Mutating a minibinder against Exported protein-related

The site on this target, a protein annotated as Exported protein-related, poses a mixed chemical problem. It sets nonpolar helical side chains and tryptophans beside a serine-rich loop and several lysines and arginines. A binder has to cover the greasy parts while leaving the nearby polar and charged groups with partners or with water.

The target sequence: MISAKPVKISSNLIRFFSTNKEKILIVFHSRSGNTKKIAQEIQNKFKKEFETDLEEIKTEKRYSKLGIIFAAGKDAMTKKLTNIAPPQKDVSQYSTVVVGTPIWAWTITPAVRTYLESQKKKFKKTAFFCTFGSSGDQGTFQEMKKILNLDPISTLPITRKELRNKSYEQKMEKFIEKIKLNLEKK

The starting design, a 94-residue minibinder: SEIEEIEELVERIAARESEPAYEFLREIVQEIDENPDVDYQALFRRAKAFAREHGLSSSFIVAMAILLTLREDPDEFDEEEFEEFERYARSALQ

Co-folded model of the target and the binder:
Amino acid sequence: MISAKPVKISSNLIRFFSTNKEKILIVFHSRSGNTKKIAQEIQNKFKKEFETDLEEIKTEKRYSKLGIIFAAGKDAMTKKLTNIAPPQKDVSQYSTVVVGTPIWAWTITPAVRTYLESQKKKFKKTAFFCTFGSSGDQGTFQEMKKILNLDPISTLPITRKELRNKSYEQKMEKFIEKIKLNLEKK
Amino acid sequence: SEIEEIEELVERIAARESEPAYEFLREIVQEIDENPDVDYQALFRRAKAFAREHGLSSSFIVAMAILLTLREDPDEFDEEEFEEFERYARSALQ
Repeated sequence: MISAKPVKISSNLIRFFSTNKEKILIVFHSRSGNTKKIAQEIQNKFKKEFETDLEEIKTEKRYSKLGIIFAAGKDAMTKKLTNIAPPQKDVSQYSTVVVGTPIWAWTITPAVRTYLESQKKKFKKTAFFCTFGSSGDQGTFQEMKKILNLDPISTLPITRKELRNKSYEQKMEKFIEKIKLNLEKK
Repeated sequence: SEIEEIEELVERIAARESEPAYEFLREIVQEIDENPDVDYQALFRRAKAFAREHGLSSSFIVAMAILLTLREDPDEFDEEEFEEFERYARSALQ
């Protein structure tokens, strides 16, 4: 007479029904587009479940990799700040800010340093990613942690070789899942 | 190749500094050639320490930084950036 099949509710439907209140900002600096590509992929993974905004850190002048390399070679501090455009997104509106940087001369870019120093008091939770040649990722993440005085939920180091051969997907999935799990617990 | 030209200029800068500086450079290049997973940041720290111990010029340290960054990720640099590196190395040899 009646053949109603019980509706099976998947974990994805439960998350959708819960209406996530958490907002995620993904902020990055990029010159060649590699870090921008990764930032956009991260945004696409989060925006299915969370309100997610993307902001590129803009500099007033063309950014020079040679200037960073010269500073490293001359023992000048690569901790220089630079002029950046005023941030368009208010960091204080986000529960989690994901920060991405390319690595040149084995450190963060001056643009990322300037952003972090100016916005650090507004950060609640954070995570880091980078694009780099082959080394300097761990020291860069420790530097970012020190500037913010915050432990990142997760870190995602992606070499440019991994970008070219697309072998970073499993690392990215783990990075995304650690952030999602953290947001669900609080 | 553009990297080979810059490496030759860096070799000349090292040889001008001293025989030990040239030998140090050759050892570094050999480590890179033999070890695909070499830690370039650690190599640069070693180059800075060597230069301080031997009183070498800042031109040597900058030349090492150029070489190591080029060998670490040559595809990250465009022709304009290669030309800037070459100009620096040539001016340092004057």

All structures and outcomes here come from computer prediction, and none has been measured. Each trial mutates the binder and compares the variant with the best design so far.

Trial 1 makes V62Y, and predicted affinity falls sharply. The binder's Val62, in helix 4, rests against the target's Phe70 and Gly73, whereas the tyrosine variant has no reliable placement. Glycine lets a neighbouring helix come close, so a large ring may not fit here.

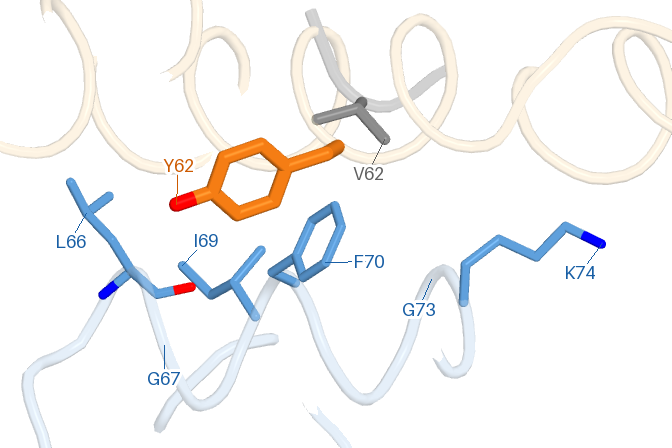
V62Y near the target's Phe70 and Gly73, with the old side chain gray, the new one orange and target residues blue. In every panel, a dashed line is a polar contact in that particular model; some don't hold up in repeat predictions, and the text doesn't count them.

Trial 2 combines V62T and E72M, and the model finds binding much less likely. No dependable complex emerges. Threonine brings a hydroxyl to a nonpolar contact, while methionine cannot reproduce the hydrogen bonds from the binder's Glu72, in helix 4, to the target's Trp106, Ser134 and Ser135. Either could be responsible.

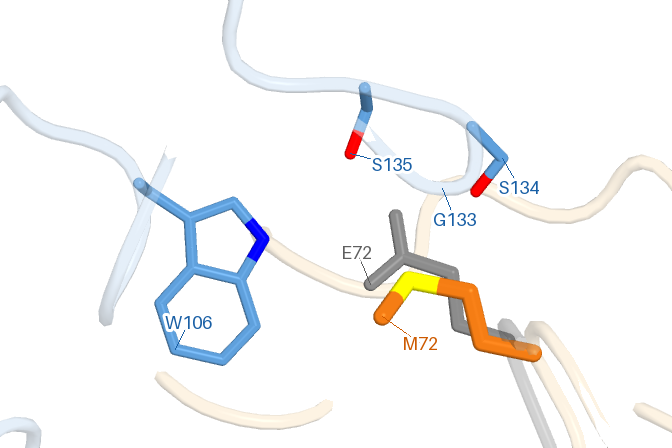
E72M with the target's Trp106, Ser134 and Ser135.

With A65E and F85W in trial 3, predicted affinity falls. In helix 4, the binder's Ala65 only grazes the target's Ile69; glutamate reaches Ile69, Ala72 and the backbone of Gly73. In helix 5, tryptophan meets the target's Leu66 and Ile69 as phenylalanine did. However, the binder's Phe44 loses the target's Ala72, and its Glu81 loses a salt bridge to the target's Lys65. The larger side chains may disturb the surrounding fit.

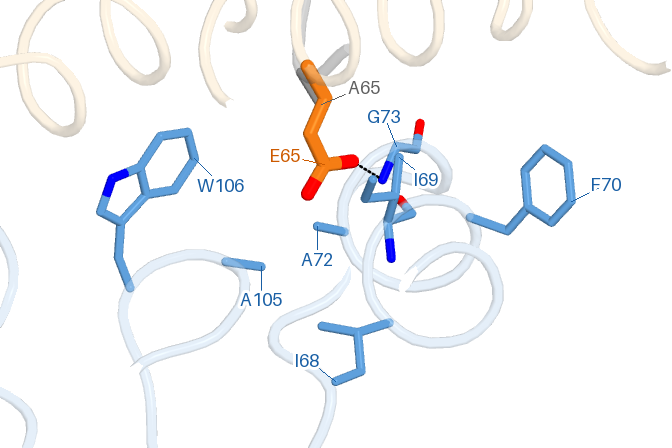
A65E among the target's Ile69, Ala72 and Gly73.

Trial 4 introduces Y40H, and predicted affinity rises. The binder's Tyr40, in helix 3, lay against the target's Trp106; histidine instead hydrogen-bonds to the target's Ser134. The binder's Val38 backbone also bonds to that serine, its Asp73 bonds to the target's Gly133 backbone, and its Asp37 pairs with the target's Lys161. The smaller polar ring seems to suit the serine loop better. Y40H is carried forward.

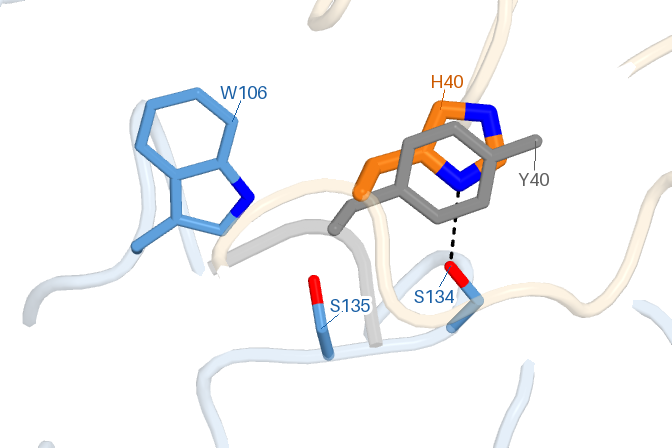
Y40H beside the target's Trp106, Ser134 and Ser135.

A65I, in trial 5, makes the design far less likely to bind, by the model. Enlarging alanine might seem a way to strengthen its faint contact with the target's Ile69, but the variant cannot be placed with confidence. A branched side chain may hold the helices apart.

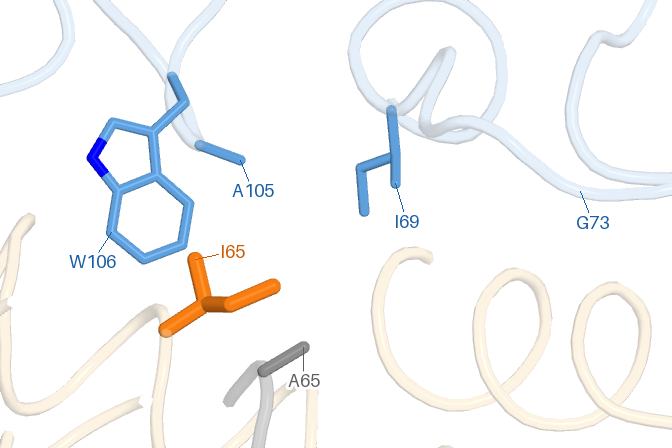
A65I near the target's Ile69 and Gly73.

Trial 6 tests E76Q, and predicted affinity falls. From the loop after helix 4, the binder's Glu76 forms salt bridges with the target's Lys65 and Arg160 and hydrogen bonds with Ser32 and Asn34. Glutamine bonds only through its backbone, to the target's Arg31 and Lys65, and the binder's His40 loses its bond too. Since the two side chains are nearly the same shape, the negative charge probably matters.

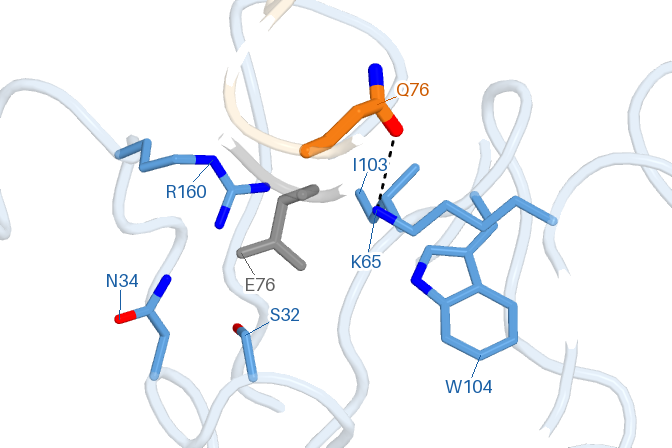
E76Q with the target's Ser32, Asn34, Lys65 and Arg160.

In trial 7, F85Y brings a steep drop in predicted affinity. The binder's Phe85 sits against the target's Leu66 and Ile69, and adding a hydroxyl leaves no trustworthy pose. Placing a polar group in that greasy patch may be costly.

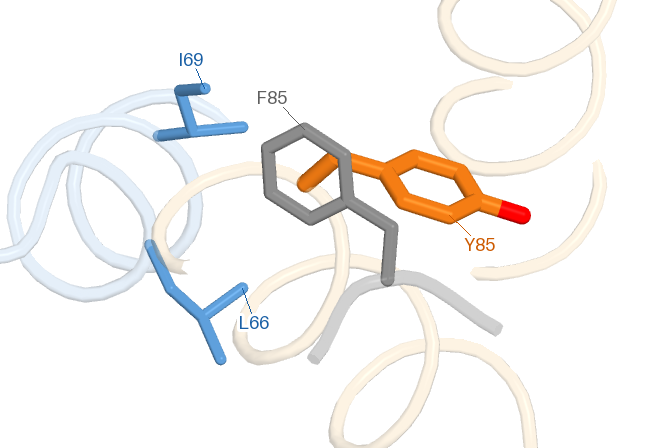
F85Y, laid onto the earlier design's pose, beside the target's Leu66 and Ile69.

Trial 8 joins D39E, D73L, E81D and F85Y, and the model rates binding less likely. In the binder's loops, Glu39 makes fuller contact with the target's Ser135, while Leu73 gives up aspartate's salt bridge to the target's Arg160 and hydrogen bond to Gly133. In helix 5, Asp81 adds a salt bridge to the target's Lys65. The binder's Tyr85 now settles against the target's Lys65, Leu66 and Ile69, so its effect evidently depends on context. The loss cannot be assigned to one mutation.

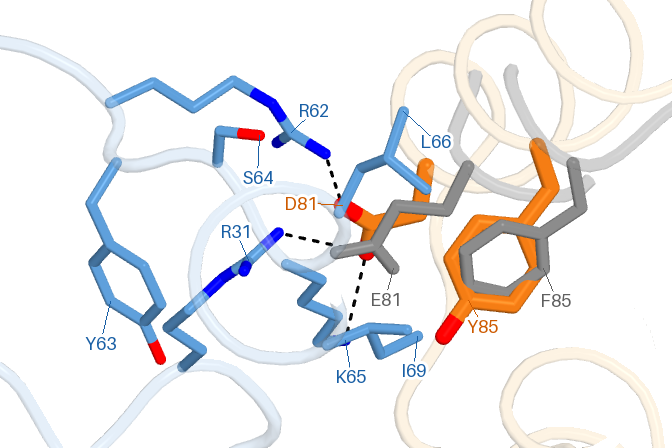
E81D and F85Y with the target's Arg31, Arg62, Lys65, Leu66 and Ile69.

Trial 9 makes Q41I, I61T, E80Q and E81Q, and predicted affinity plunges. The model finds no convincing arrangement. The binder's Gln41 had touched the target's Trp106, and its Ile61 the target's Gly73. Its Glu80 and Glu81 had paired with the target's Arg62, and Glu81 with Arg31 as well. Neutralizing both acids is a plausible cause, though it is not isolated.

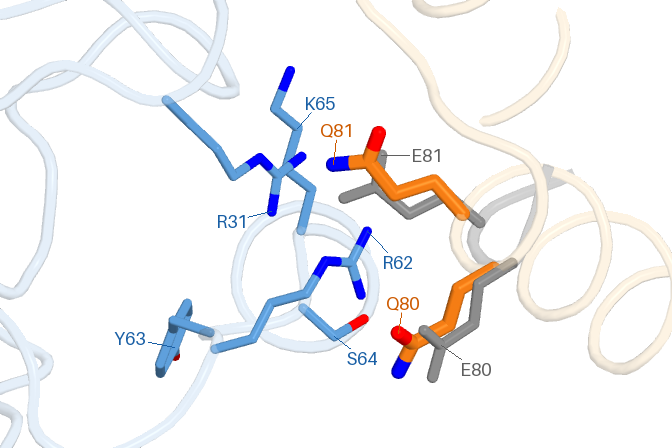
E81Q and E80Q, laid onto the earlier design's pose, near the target's Arg31, Arg62 and Lys65.

With A65D in trial 10, the design is much less likely to bind, by the model. Alanine's light touch on the target's Ile69 gives way to an uncertain pose. Every replacement tried here, charged or nonpolar, is larger than alanine and appears in a poorer variant, which suggests limited room.

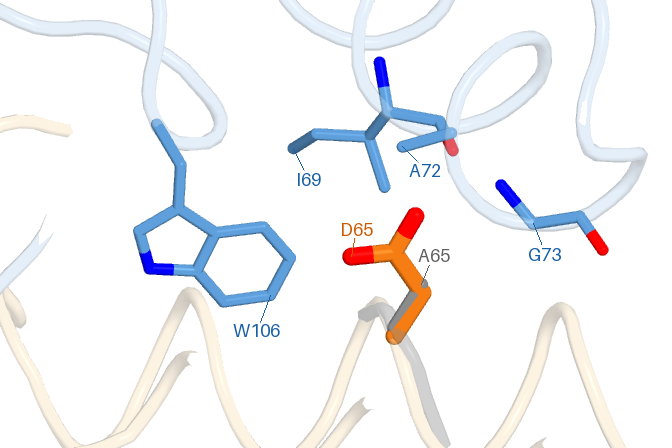
A65D, laid onto the earlier design's pose, near the target's Ile69, Ala72 and Gly73.

Trial 11 brings together Q41K, E72A, E76Y and E80Q, and predicted affinity falls a long way. There is no reliable complex to inspect. The mutations remove acids that engaged the target's serine loop, Lys65, Arg160 and Arg62, and put a lysine near its Trp106. Such a shift toward positive charge is probably ill suited to this basic site.

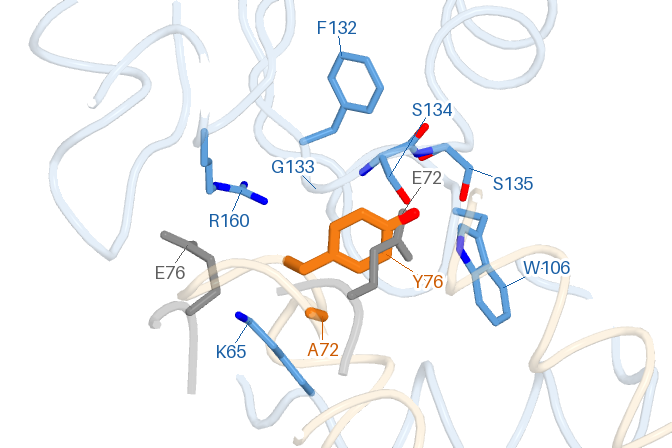
E76Y and E72A, laid onto the earlier design's pose, with the target's Lys65, Trp106, Ser134, Ser135 and Arg160.

F44V, in trial 12, greatly lowers predicted affinity. From helix 3, the binder's Phe44 spans the target's Ala72 and Trp106; with valine, the model cannot settle on a placement. The short side chain probably leaves a gap where the ring was.

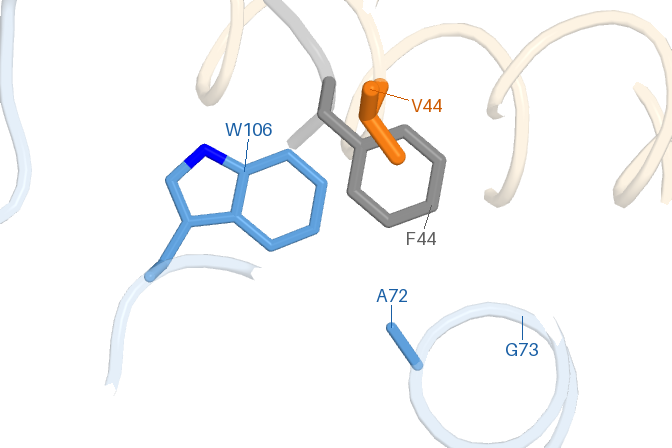
F44V beside the target's Ala72 and Trp106.

Trial 13 tries Q41L, and binding is less likely in the model. Like glutamine, this helix 3 leucine leans on the target's Trp106 and bonds through its own backbone to Ser135. The contacts do not explain the decline.

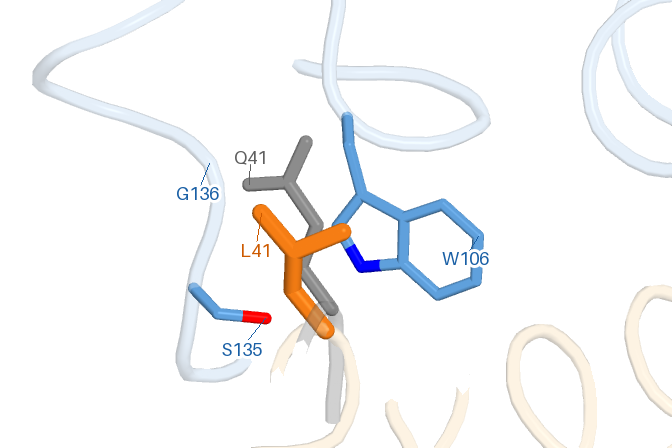
Q41L with the target's Trp106 and Ser135.

Trial 14 combines I61T, V62I, T69N and D75E, and predicted affinity rises. Along the binder's helix 4, Thr61 adds a hydrogen bond to the target's Gly73 backbone, and Ile62 extends valine's contact from the target's Phe70 to Gly73 and Lys74. The binder's Asn69 stays against the target's Ile69 and Trp106 while gaining a bond to the Ala105 backbone. In the following loop, Glu75 reaches the target's Arg164, where the shorter aspartate had no steady partner in the preceding design. These modest adjustments share the credit, and all four are kept.

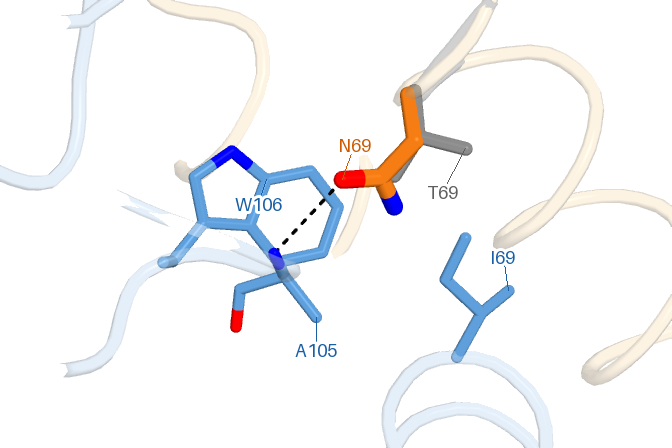
T69N among the target's Ile69, Ala105 and Trp106.

After L70V and E81D in trial 15, the design is more likely to bind, by the model. Neither leucine nor valine at binder position 70, in helix 4, touches the target steadily. The binder's Glu81 had a salt bridge to the target's Arg31 and a hydrogen bond to the Lys65 backbone; Asp81 pairs with Arg31, Arg62 and Lys65. The shorter acid may fit this cluster better, although an indirect effect of L70V remains possible. Both are carried forward.

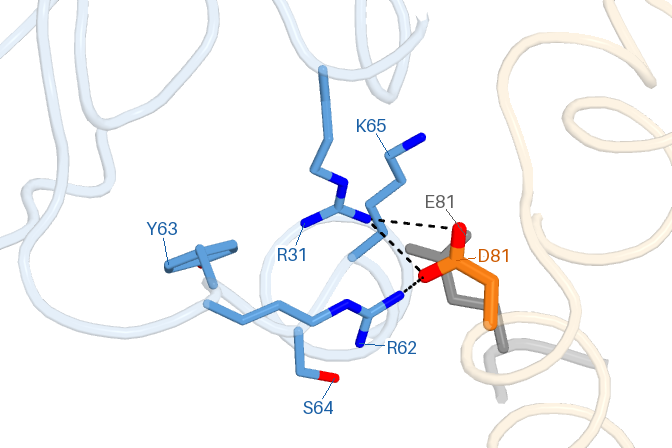
E81D with the target's Arg31, Arg62 and Lys65.

Trial 16 makes E84R, and predicted affinity falls. In helix 5, the binder's Glu84 pairs with the target's Arg62 and hydrogen-bonds to Ser64. Arginine keeps the serine bond and touches the target's Leu66, but the salt bridge goes, as does the one from the binder's Asp81 to Arg62. Repulsion between the arginines is a likely reason.

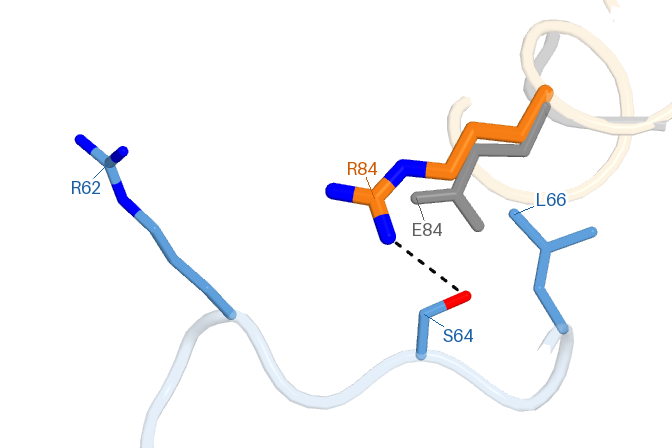
E84R near the target's Arg62, Ser64 and Leu66.

Trial 17 pairs E72L with E84F, and the model judges binding far less likely. No credible pose remains. Leucine cannot supply glutamate's hydrogen bonds to the target's Trp106, Ser134 and Ser135, nor can phenylalanine form a salt bridge with its Arg62. Both losses may contribute.

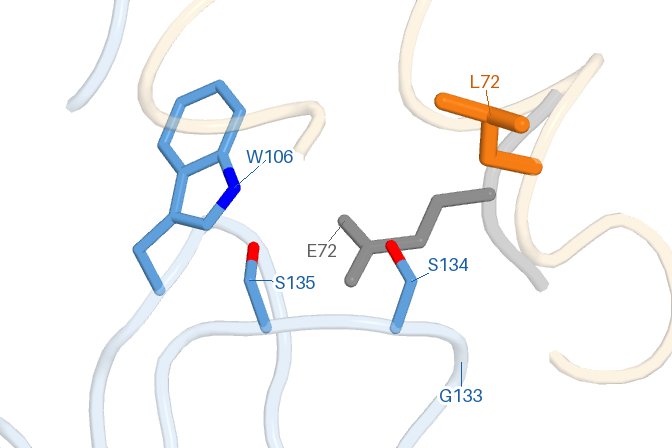
E72L with the target's Trp106, Ser134 and Ser135.

The best design overall comes from trial 15 and carries Y40H, I61T, V62I, T69N, L70V, D75E and E81D. Its interface is confidently modelled, and its predicted affinity is far above that of the start.

The final sequence: SEIEEIEELVERIAARESEPAYEFLREIVQEIDENPDVDHQALFRRAKAFAREHGLSSSFTIAMAILLNVREDPEEFDEEDFEEFERYARSALQ

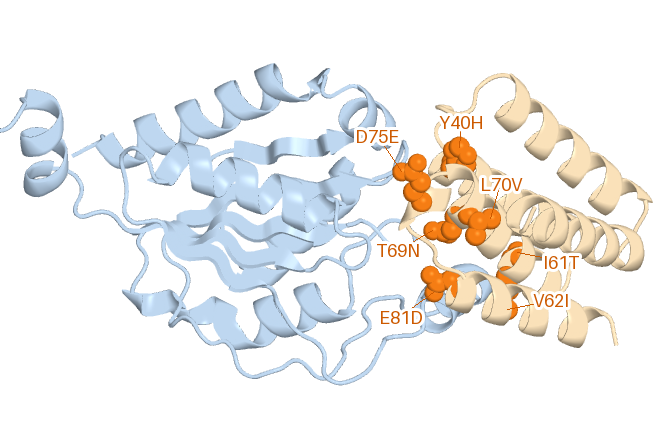
The whole final complex, with the target pale blue, the binder pale orange and side chains that differ from the start as orange spheres.

The predictions favor a closely fitted nonpolar centre. On the binder, that means Phe44 against the target's Ala72 and Trp106, Phe85 against its Leu66 and Ile69, a medium aliphatic residue at position 62, and a small alanine at 65. They favor hydrogen-bonding groups alongside, with the binder's His40 and Glu72 at the serine loop and Gln41 beside them, although Glu72 is never replaced alone. The binder's Thr61 and Asn69, which bond to the target's backbone, are supported only as part of a group.

Toward the target's lysines and arginines, the predictions favor acids, most clearly at binder positions 76 and 84, with support from 73, 75, 80 and 81. They disfavor neutralizing or reversing those charges, shrinking Phe44, enlarging Ala65, and putting tyrosine at binder position 62 or 85.